Substitutions in a minibinder against a Ferroglobus methyltransferase

The target was a type 11 methyltransferase from Ferroglobus, possibly a single domain of it: MFFSEVYESWREIQYEKYEEILKRIEANGLSLGKFVLDLGSASGFLYDFLAERAAEVEIVALDVDKKSLMKNSSDHRVIADGDNLPFKKSVFDSLFCVDVAHLLDYLEFDCIKKEGTIVLALPARHKNVFEEILKNKRNCELVEKFVVNGREKELVALLKKL

The starting design was an 81-residue minibinder: KLSSAEKFQKILAEVKKSLKKAEKKAKSDAKALKSFKNLVAVFKSPSKSSDGSSSVPQAALLTKDDTLVLPASLAKALAKQ

Co-folded model of the target and the binder:
């Protein structure tokens, strides 16, 4: 079936992106920890990727779109406004904010523990949003910036919560 | 189109209209979901209005059977065990 070939090609492209991100996390002495927030999770590609690698992490998927979350296999599925996160301070070990920050008016990292890992990724066409976020985040250390190939060229920043 | 905030407010209106059904479902799910204790604990307390008359929910959980529950309802059900 031609649809299955197209799906597999797109899945492999996304897996290569996440594989490079994980390699860079490890290379910088960072880790995901055990309790991960997937902000703007949609249908849960991060969960699918990590589950295939037998990662022992608990993922909280957050999105405003119920239909996408109904397809999501993450451990916990939360419907909330990404501009007003419903979590206490310092409760997650890491955050994935992938392909979503350009849709938010306010992005906060208060719910990430000190020394927690933050992954920010945006398509290169949103470079101005990407750089503005990095310029304005005073409670994080920029650990590394790099480029990956997803469906299009993406800018990635690894941050450490201070 | 709708902003993420507007989409979320529409979902809250849907949940409020079905409060009795959602409350009954949350009680049942809490008995089955004892393992979600850690998740419930990380949510902020619901905001109260300036006159203190009601709480404003900030999130809804989608259970394994795709039913919406409020974190406070689940926490209340867990506390009874």
């Amino acid at each position: 079936m031609f649809f299955s070939e197209v799906y597999e090609s797109w899945r492999e492209i996304q897996y290569e992106k996440y594989e490079e991100i994980l390699k860079r996390i490890e290379a910088n002495g960072l880790s995901l920890g055990k309790f991960v927030l997937d902000l703007g999770s949609a249908s849960g590609f991060l969960y699918d990727f990590l589950a295939e690698r037998a990662a022992e992490v608990e993922i909280v998927a957050l999105d405003v779109d119920k239909k996408s979350l109904m397809k999501n296999s993450s451990d916990h599925r939360v419907i909330a406004d990404g501009d007003n996160l419903p979590f206490k301070k310092s409760v997650f070990d890491s955050l994935f904010c992938v392909d979503v920050a350009h849709l938010l008016d306010y992005l906060e990292f208060d719910c990430i523990k000190k020394e927690g890992t933050i992954v920010l990724a945006l398509p290169a066409r949103h470079k101005n949003v990407f750089e503005e976020i990095l310029k304005n985040k005073r409670n994080c250390e920029l650990v590394e910036k790099f480029v990956v190939n997803g469906r299009e060229k993406e800018l990635v920043a690894l941050l450490k919560k201070l | 189109k709708l902003s993420s905030a507007e989409k979320f407010q529409k979902i809250l209106a849907e949940v409020k209209k079905s409060l009795k059904k959602a409350e009954k479902k949350a009680k049942s799910d809490a008995k089955a979901l004892k393992s979600f204790k850690n998740l419930v604990a990380v949510f902020k307390s619901p905001s109260k209005s300036s006159d203190g008359s009601s709480s404003v929910p900030q999130a809804a959980l989608l259970t394994k059977d795709d039913t919406l529950v409020l974190p406070a309802s689940l926490a209340k059900a867990l506390a009874k065990q």

The site centred on the target strand from H76 to I79, together with the adjoining loop through P86, F87 and K88 and a helix bearing K66, L69 and M70. The binder's first strand paired with that target strand through the backbones of binder A60 and L62. Its first helix lay against target V64, I79 and A80, while its second helix and the following loop reached from target H76 to K88. All structures and outcomes described here were computed, and none was measured. Each mutant was made from the current lead, initially the starting design, and compared with it.

The first mutant, K7Y/F8P, left predicted binding essentially unchanged and was not kept. In the binder's first helix, K7 had rested on target V64, and F8 on target I79 and A80. Neither replacement held a steady contact. Since even a proline, which tends to disrupt helices, was tolerated, these contacts probably contributed little.

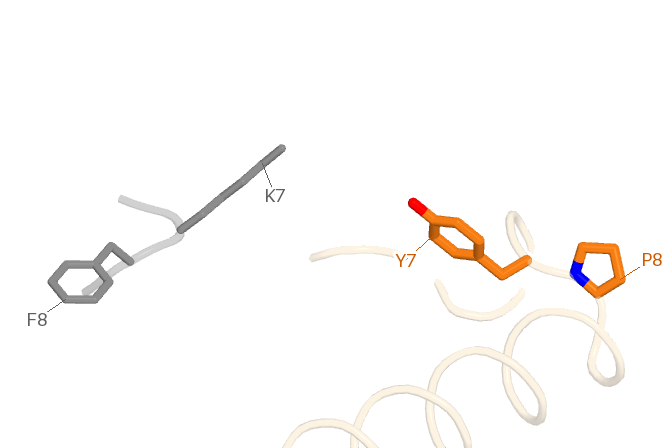
K7Y/F8P, with the old binder overlaid on the new pose, old side chains in gray and new ones in orange; target residues, blue in these close-ups, are too distant to appear. The close-ups each come from a single predicted structure, whose polar contacts are dashed; some don't hold up in repeat predictions, and the text doesn't count them.

N38K/A60V ranked higher and became the current lead. N38, in the second helix, had made no lasting contact, whereas the longer, positively charged lysine lay against target F35 and formed a salt bridge with target E58. In the first strand, binder V60 retained the backbone hydrogen bond to target I79. Both the new charge pair and valine's preference for strands could have helped, but they were not tested separately.

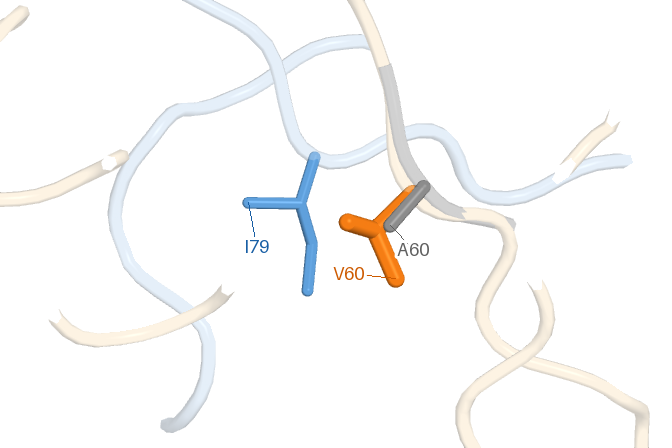
A60V beside target I79.

With F43M, predicted affinity stayed about level, and the lead was retained. The phenylalanine, in the loop after the second helix, had touched target V78, P86 and F87. Methionine kept V78 and F87 but lost P86, while binder K31 and S35 picked up polar contacts with target D75. A flexible hydrophobic side chain seemed adequate here, though the new contacts may have offset a small loss.

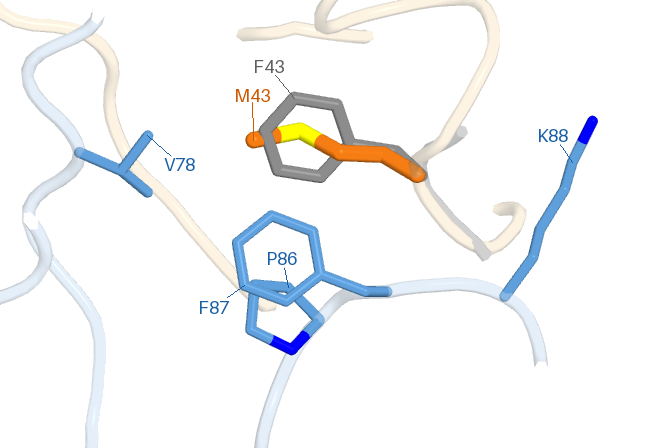
F43M with target V78, P86, F87 and K88.

Predicted binding was greatly reduced by L39G/V60F, which was discarded. Binder L39 had filled the space against target V60, H76 and V78, and binder V60 had paired with target I79. The mutant could not be placed reliably on the target. Glycine removes a hydrophobic side chain and loosens a helix, while phenylalanine might crowd the paired strands, so either could have been responsible.

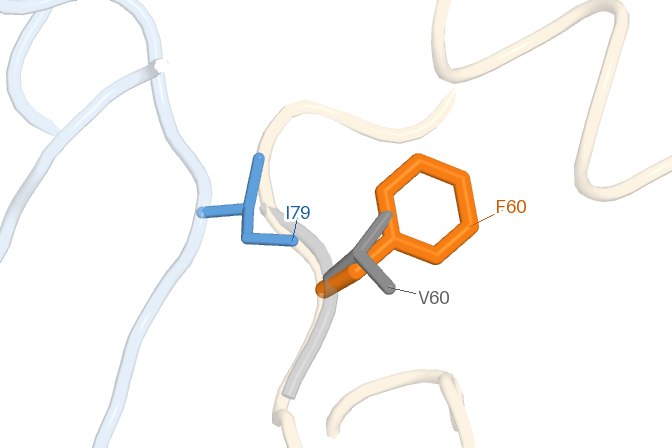
V60F next to target I79.

K44R/A59N ranked far lower and was dropped. Binder K44 had hydrogen-bonded to the backbones of target L85 and P86 and lain against P86 and F87, and binder A59 had also touched P86. No convincing complex emerged for the mutant. Arginine preserves the charge but has a broader tip, and asparagine brings a polar group to a nonpolar ring, so one or both may have spoiled the fit around this target loop.

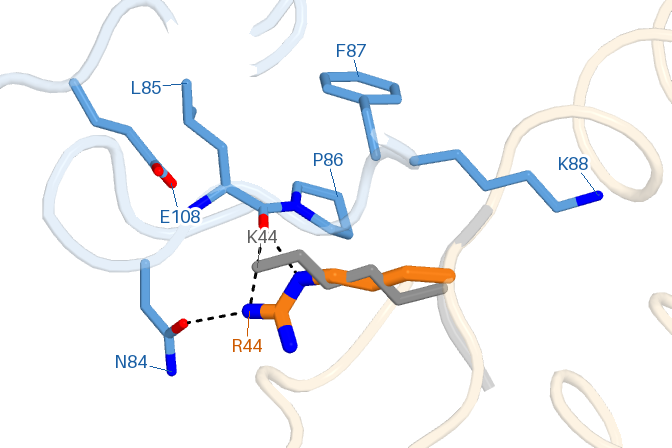
K44R among target N84, L85, P86, F87, K88 and E108.

The predicted effect of L62K/K64Y was strongly negative, and neither substitution was carried forward. Binder L62 had joined backbone pairing with target R77 to side-chain packing against L69, M70 and R77. Binder K64, in a loop, had only grazed target residues S73 to D75 and R77. The mutant's pose was uncertain. Putting a positive charge on a hydrophobic patch beside an arginine was a plausible cause, although the tyrosine could not be excluded.

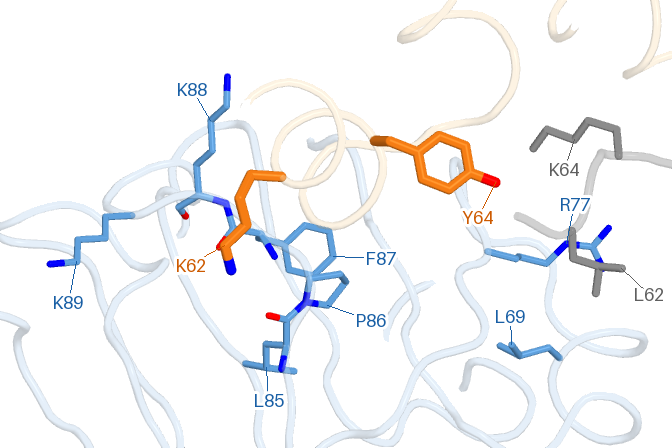
L62K/K64Y overlaid on the earlier design's pose, with target L69, R77 and L85 to K89.

D65E caused a large decrease in predicted affinity and was set aside. Binder D65 had no steady contact with the target, and the mutant had no dependable pose, so the contacts did not explain the result. The residue sat in the turn between the binder's first two strands, where the shorter aspartate may have supported a shape that glutamate could not.

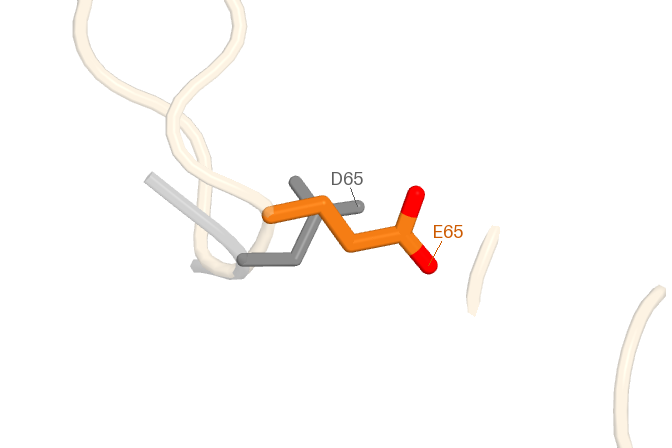
D65E, with no target residue near enough to be drawn.

F8L/V42F ranked about the same as the current lead, which stayed in place. At the end of the second helix, F42 kept the valine's contacts with target F35 and V91 and its backbone bond to K88, and also reached F92. However, L8 lost target I79 and A80, binder I11 lost target K66, and binder K38 lost its salt bridge. There appeared to be room for a ring at position 42, but the pair brought no net gain.

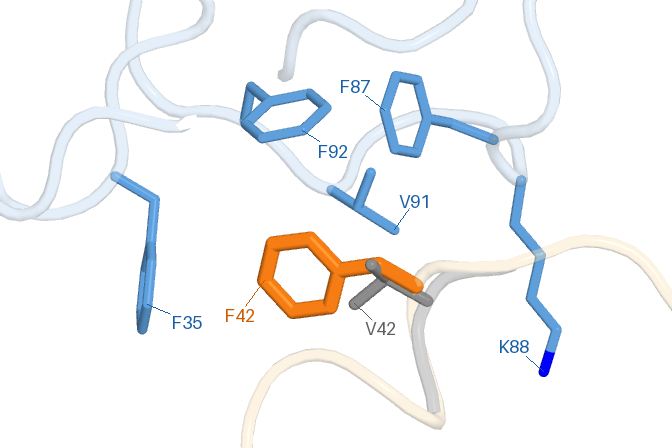
V42F with target F35, F87, K88, V91 and F92.

Predicted binding was improved by L39I/S55P, and this mutant took over as the current lead. Binder I39 still touched target V60 and H76 but no longer V78, and nearby binder V42 gained a contact with target F87. Loop position 55 had no steady target contact as either serine or proline. The branched isoleucine may have seated the helix better, or proline may have stiffened the loop; the pair did not reveal which.

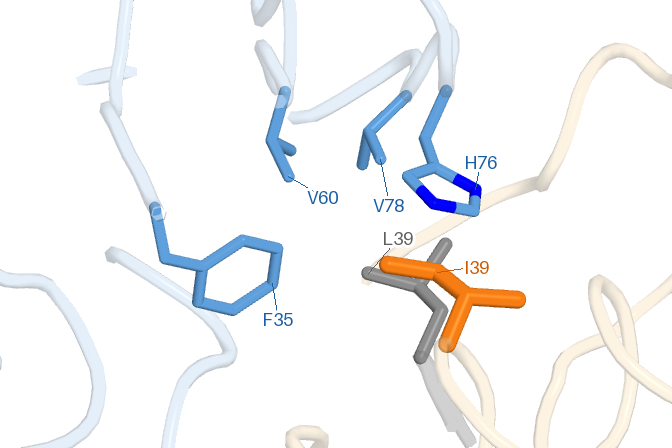
L39I with target F35, V60, H76 and V78.

For I11T/A41V, predicted affinity decreased sharply, and the mutant was rejected. Binder I11 had nestled against target K66 and I79, and the backbone of binder A41 had hydrogen-bonded to target K88. The modelling gave no trustworthy arrangement of the mutant complex. Threonine makes a hydrophobic contact smaller and more polar, and valine is bulkier and less suited to a helix than alanine, so both were possible causes.

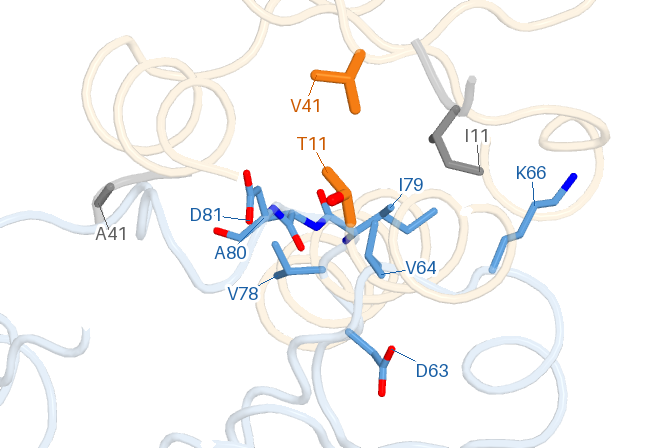
I11T/A41V overlaid on the earlier design's pose, with target D63, V64, K66 and V78 to D81.

A5L/L61I had a neutral predicted effect and was not adopted. Binder position 5, in the first helix, only brushed target D81 before and after. Position 61, in the first strand, went from skimming target R77 and V78 to skimming R77 alone. Such marginal contacts probably left little to gain or lose.

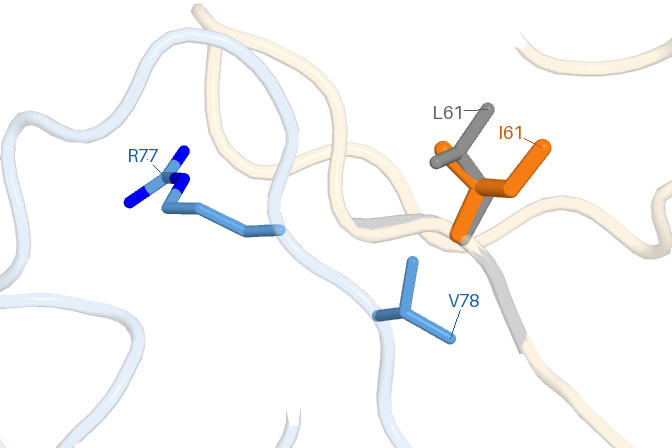
L61I near target R77 and V78.

S4E/L68Y ranked much lower, leaving the current lead as it was. Binder S4 had lain just within reach of target V64 and D81, and L68, in the second strand, had leaned on target K66. Neither new residue made a steady contact. Binder L62 gained target I79, but binder I11 and E14 both lost target K66, and binder K38 no longer packed against target E58. Repulsion between the glutamate and target D81 was one possible explanation.

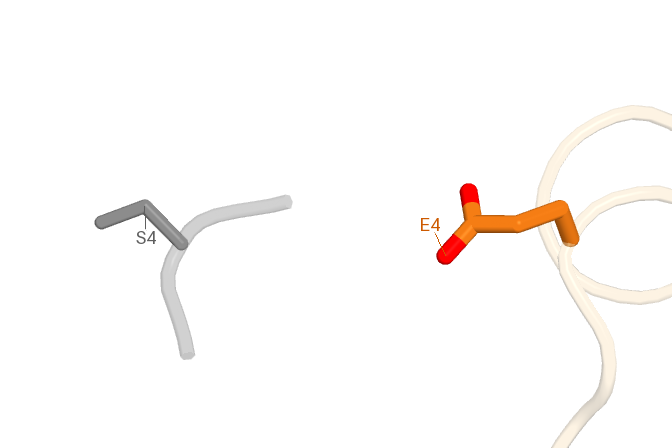
S4E, with the old binder overlaid on the new pose and no target residue close enough to show.

L68Y alone increased predicted affinity and became the current lead. The tyrosine covered both target K66 and I79, where leucine had reached only K66. Binder V60 now packed against I79 too, and binder S4 hydrogen-bonded to target D81. The broad ring likely suited the nonpolar surface formed by the lysine's chain and the isoleucine. This result also implicated S4E in the preceding loss, consistent with an acid being unwelcome beside D81.

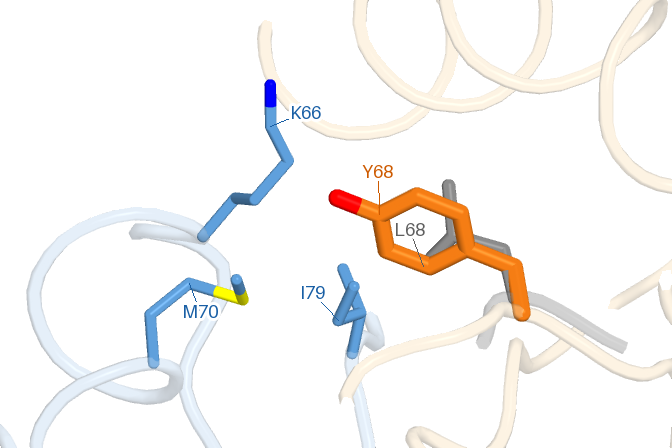
L68Y with target K66, M70 and I79.

With K38S/D66N, predicted binding was severely reduced, so the lead stood. Binder K38 had contacted target F35 and formed a salt bridge with E58, while binder D66, in the second strand, had touched target M70 and formed one with R77. The mutant found no well-defined pose. Both replacements were neutral, which suggested that charge pairing mattered, without showing how much each pair contributed.

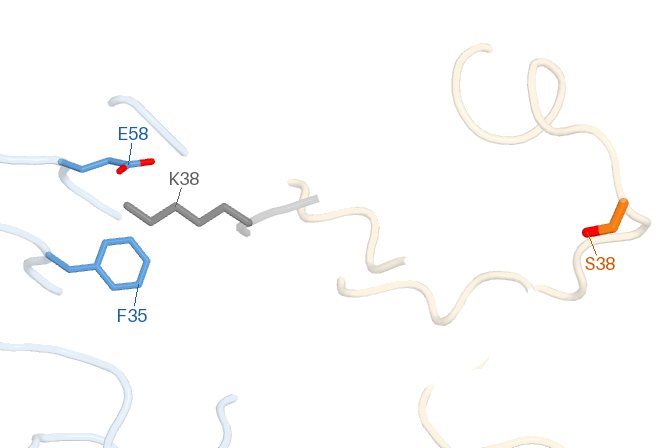
K38S overlaid on the earlier design's pose, with target F35 and E58.

F36N/A41P had a large negative predicted effect and was not kept. Binder F36 had no steady target contact in the current lead, and N36 only grazed target H76. P41 retained the backbone hydrogen bond to target K88, but binder K38 slipped off target F35 and binder V60 off target I79. With both substitutions in the second helix, a distortion of that helix or its packing within the binder seemed plausible.

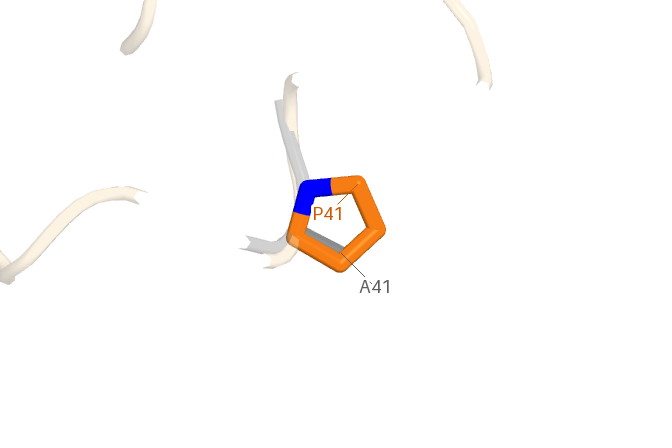
A41P, with no target residue within drawing distance.

A41P on its own also ranked far lower and was rejected. The alanine had bonded to target K88 through its backbone, and this time no reliable complex was predicted. Proline was therefore enough to cause a large loss without F36N. Because the K88 bond had survived in the double mutant, strain on the helix was a likelier explanation than the loss of that bond alone.

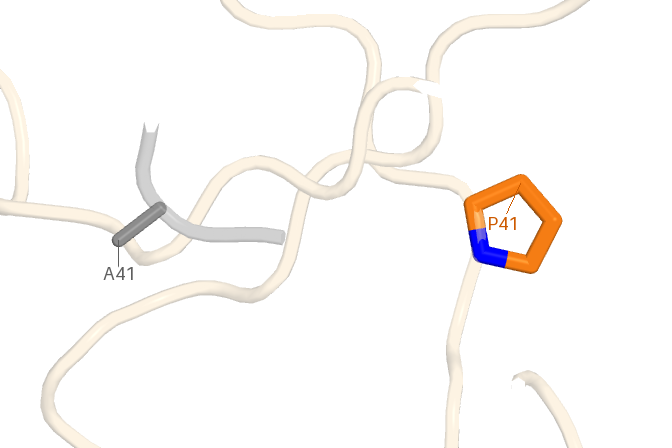
A41P overlaid on the earlier design's pose, with no target residue near enough to appear.

The best design carried N38K/L39I/S55P/A60V/L68Y. It ranked far higher than the starting design, and its interface was predicted with confidence: KLSSAEKFQKILAEVKKSLKKAEKKAKSDAKALKSFKKIVAVFKSPSKSSDGSSPVPQAVLLTKDDTYVLPASLAKALAKQ

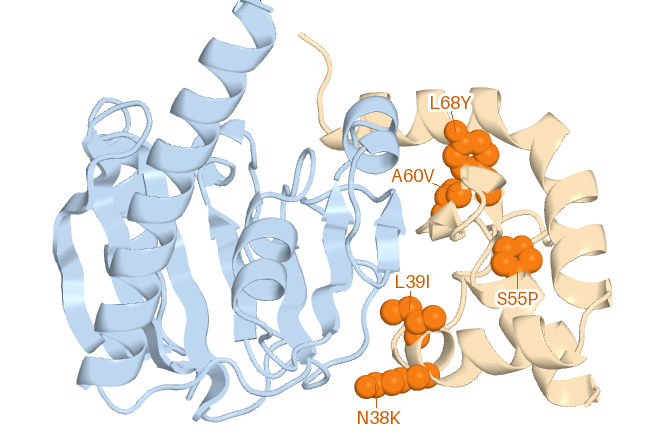
The final complex, with the target in pale blue, the binder in pale orange and the side chains that differ from the start as orange spheres.

Overall, the predictions favored a binder strand paired with target R77 and I79 and surrounded by hydrophobic side chains: valine at binder position 60, leucine at 62 against target L69 and M70, and isoleucine at 11 and tyrosine at 68 over target K66 and I79. Of these, only the tyrosine's benefit was shown in isolation. Along the second helix and its loop, they favored isoleucine at 39 against target V60 and H76, valine or phenylalanine at 42, and phenylalanine or methionine at 43, with binder A41, K44 and A59 preserved against the target loop from L85 to K88.

Around this core, the favored design matched the target's charges, pairing binder K38 with target E58, binder D66 with target R77 and binder E14 with target K66, while binder S4 offered a neutral hydroxyl to target D81 and D83. The clearest things to avoid were proline at binder position 41 and glutamate at 65 or, at least alongside Y68, at 4. Paired substitutions also argued, less directly, against stripping or charging the hydrophobic contacts, crowding position 60 and neutralizing the salt bridges.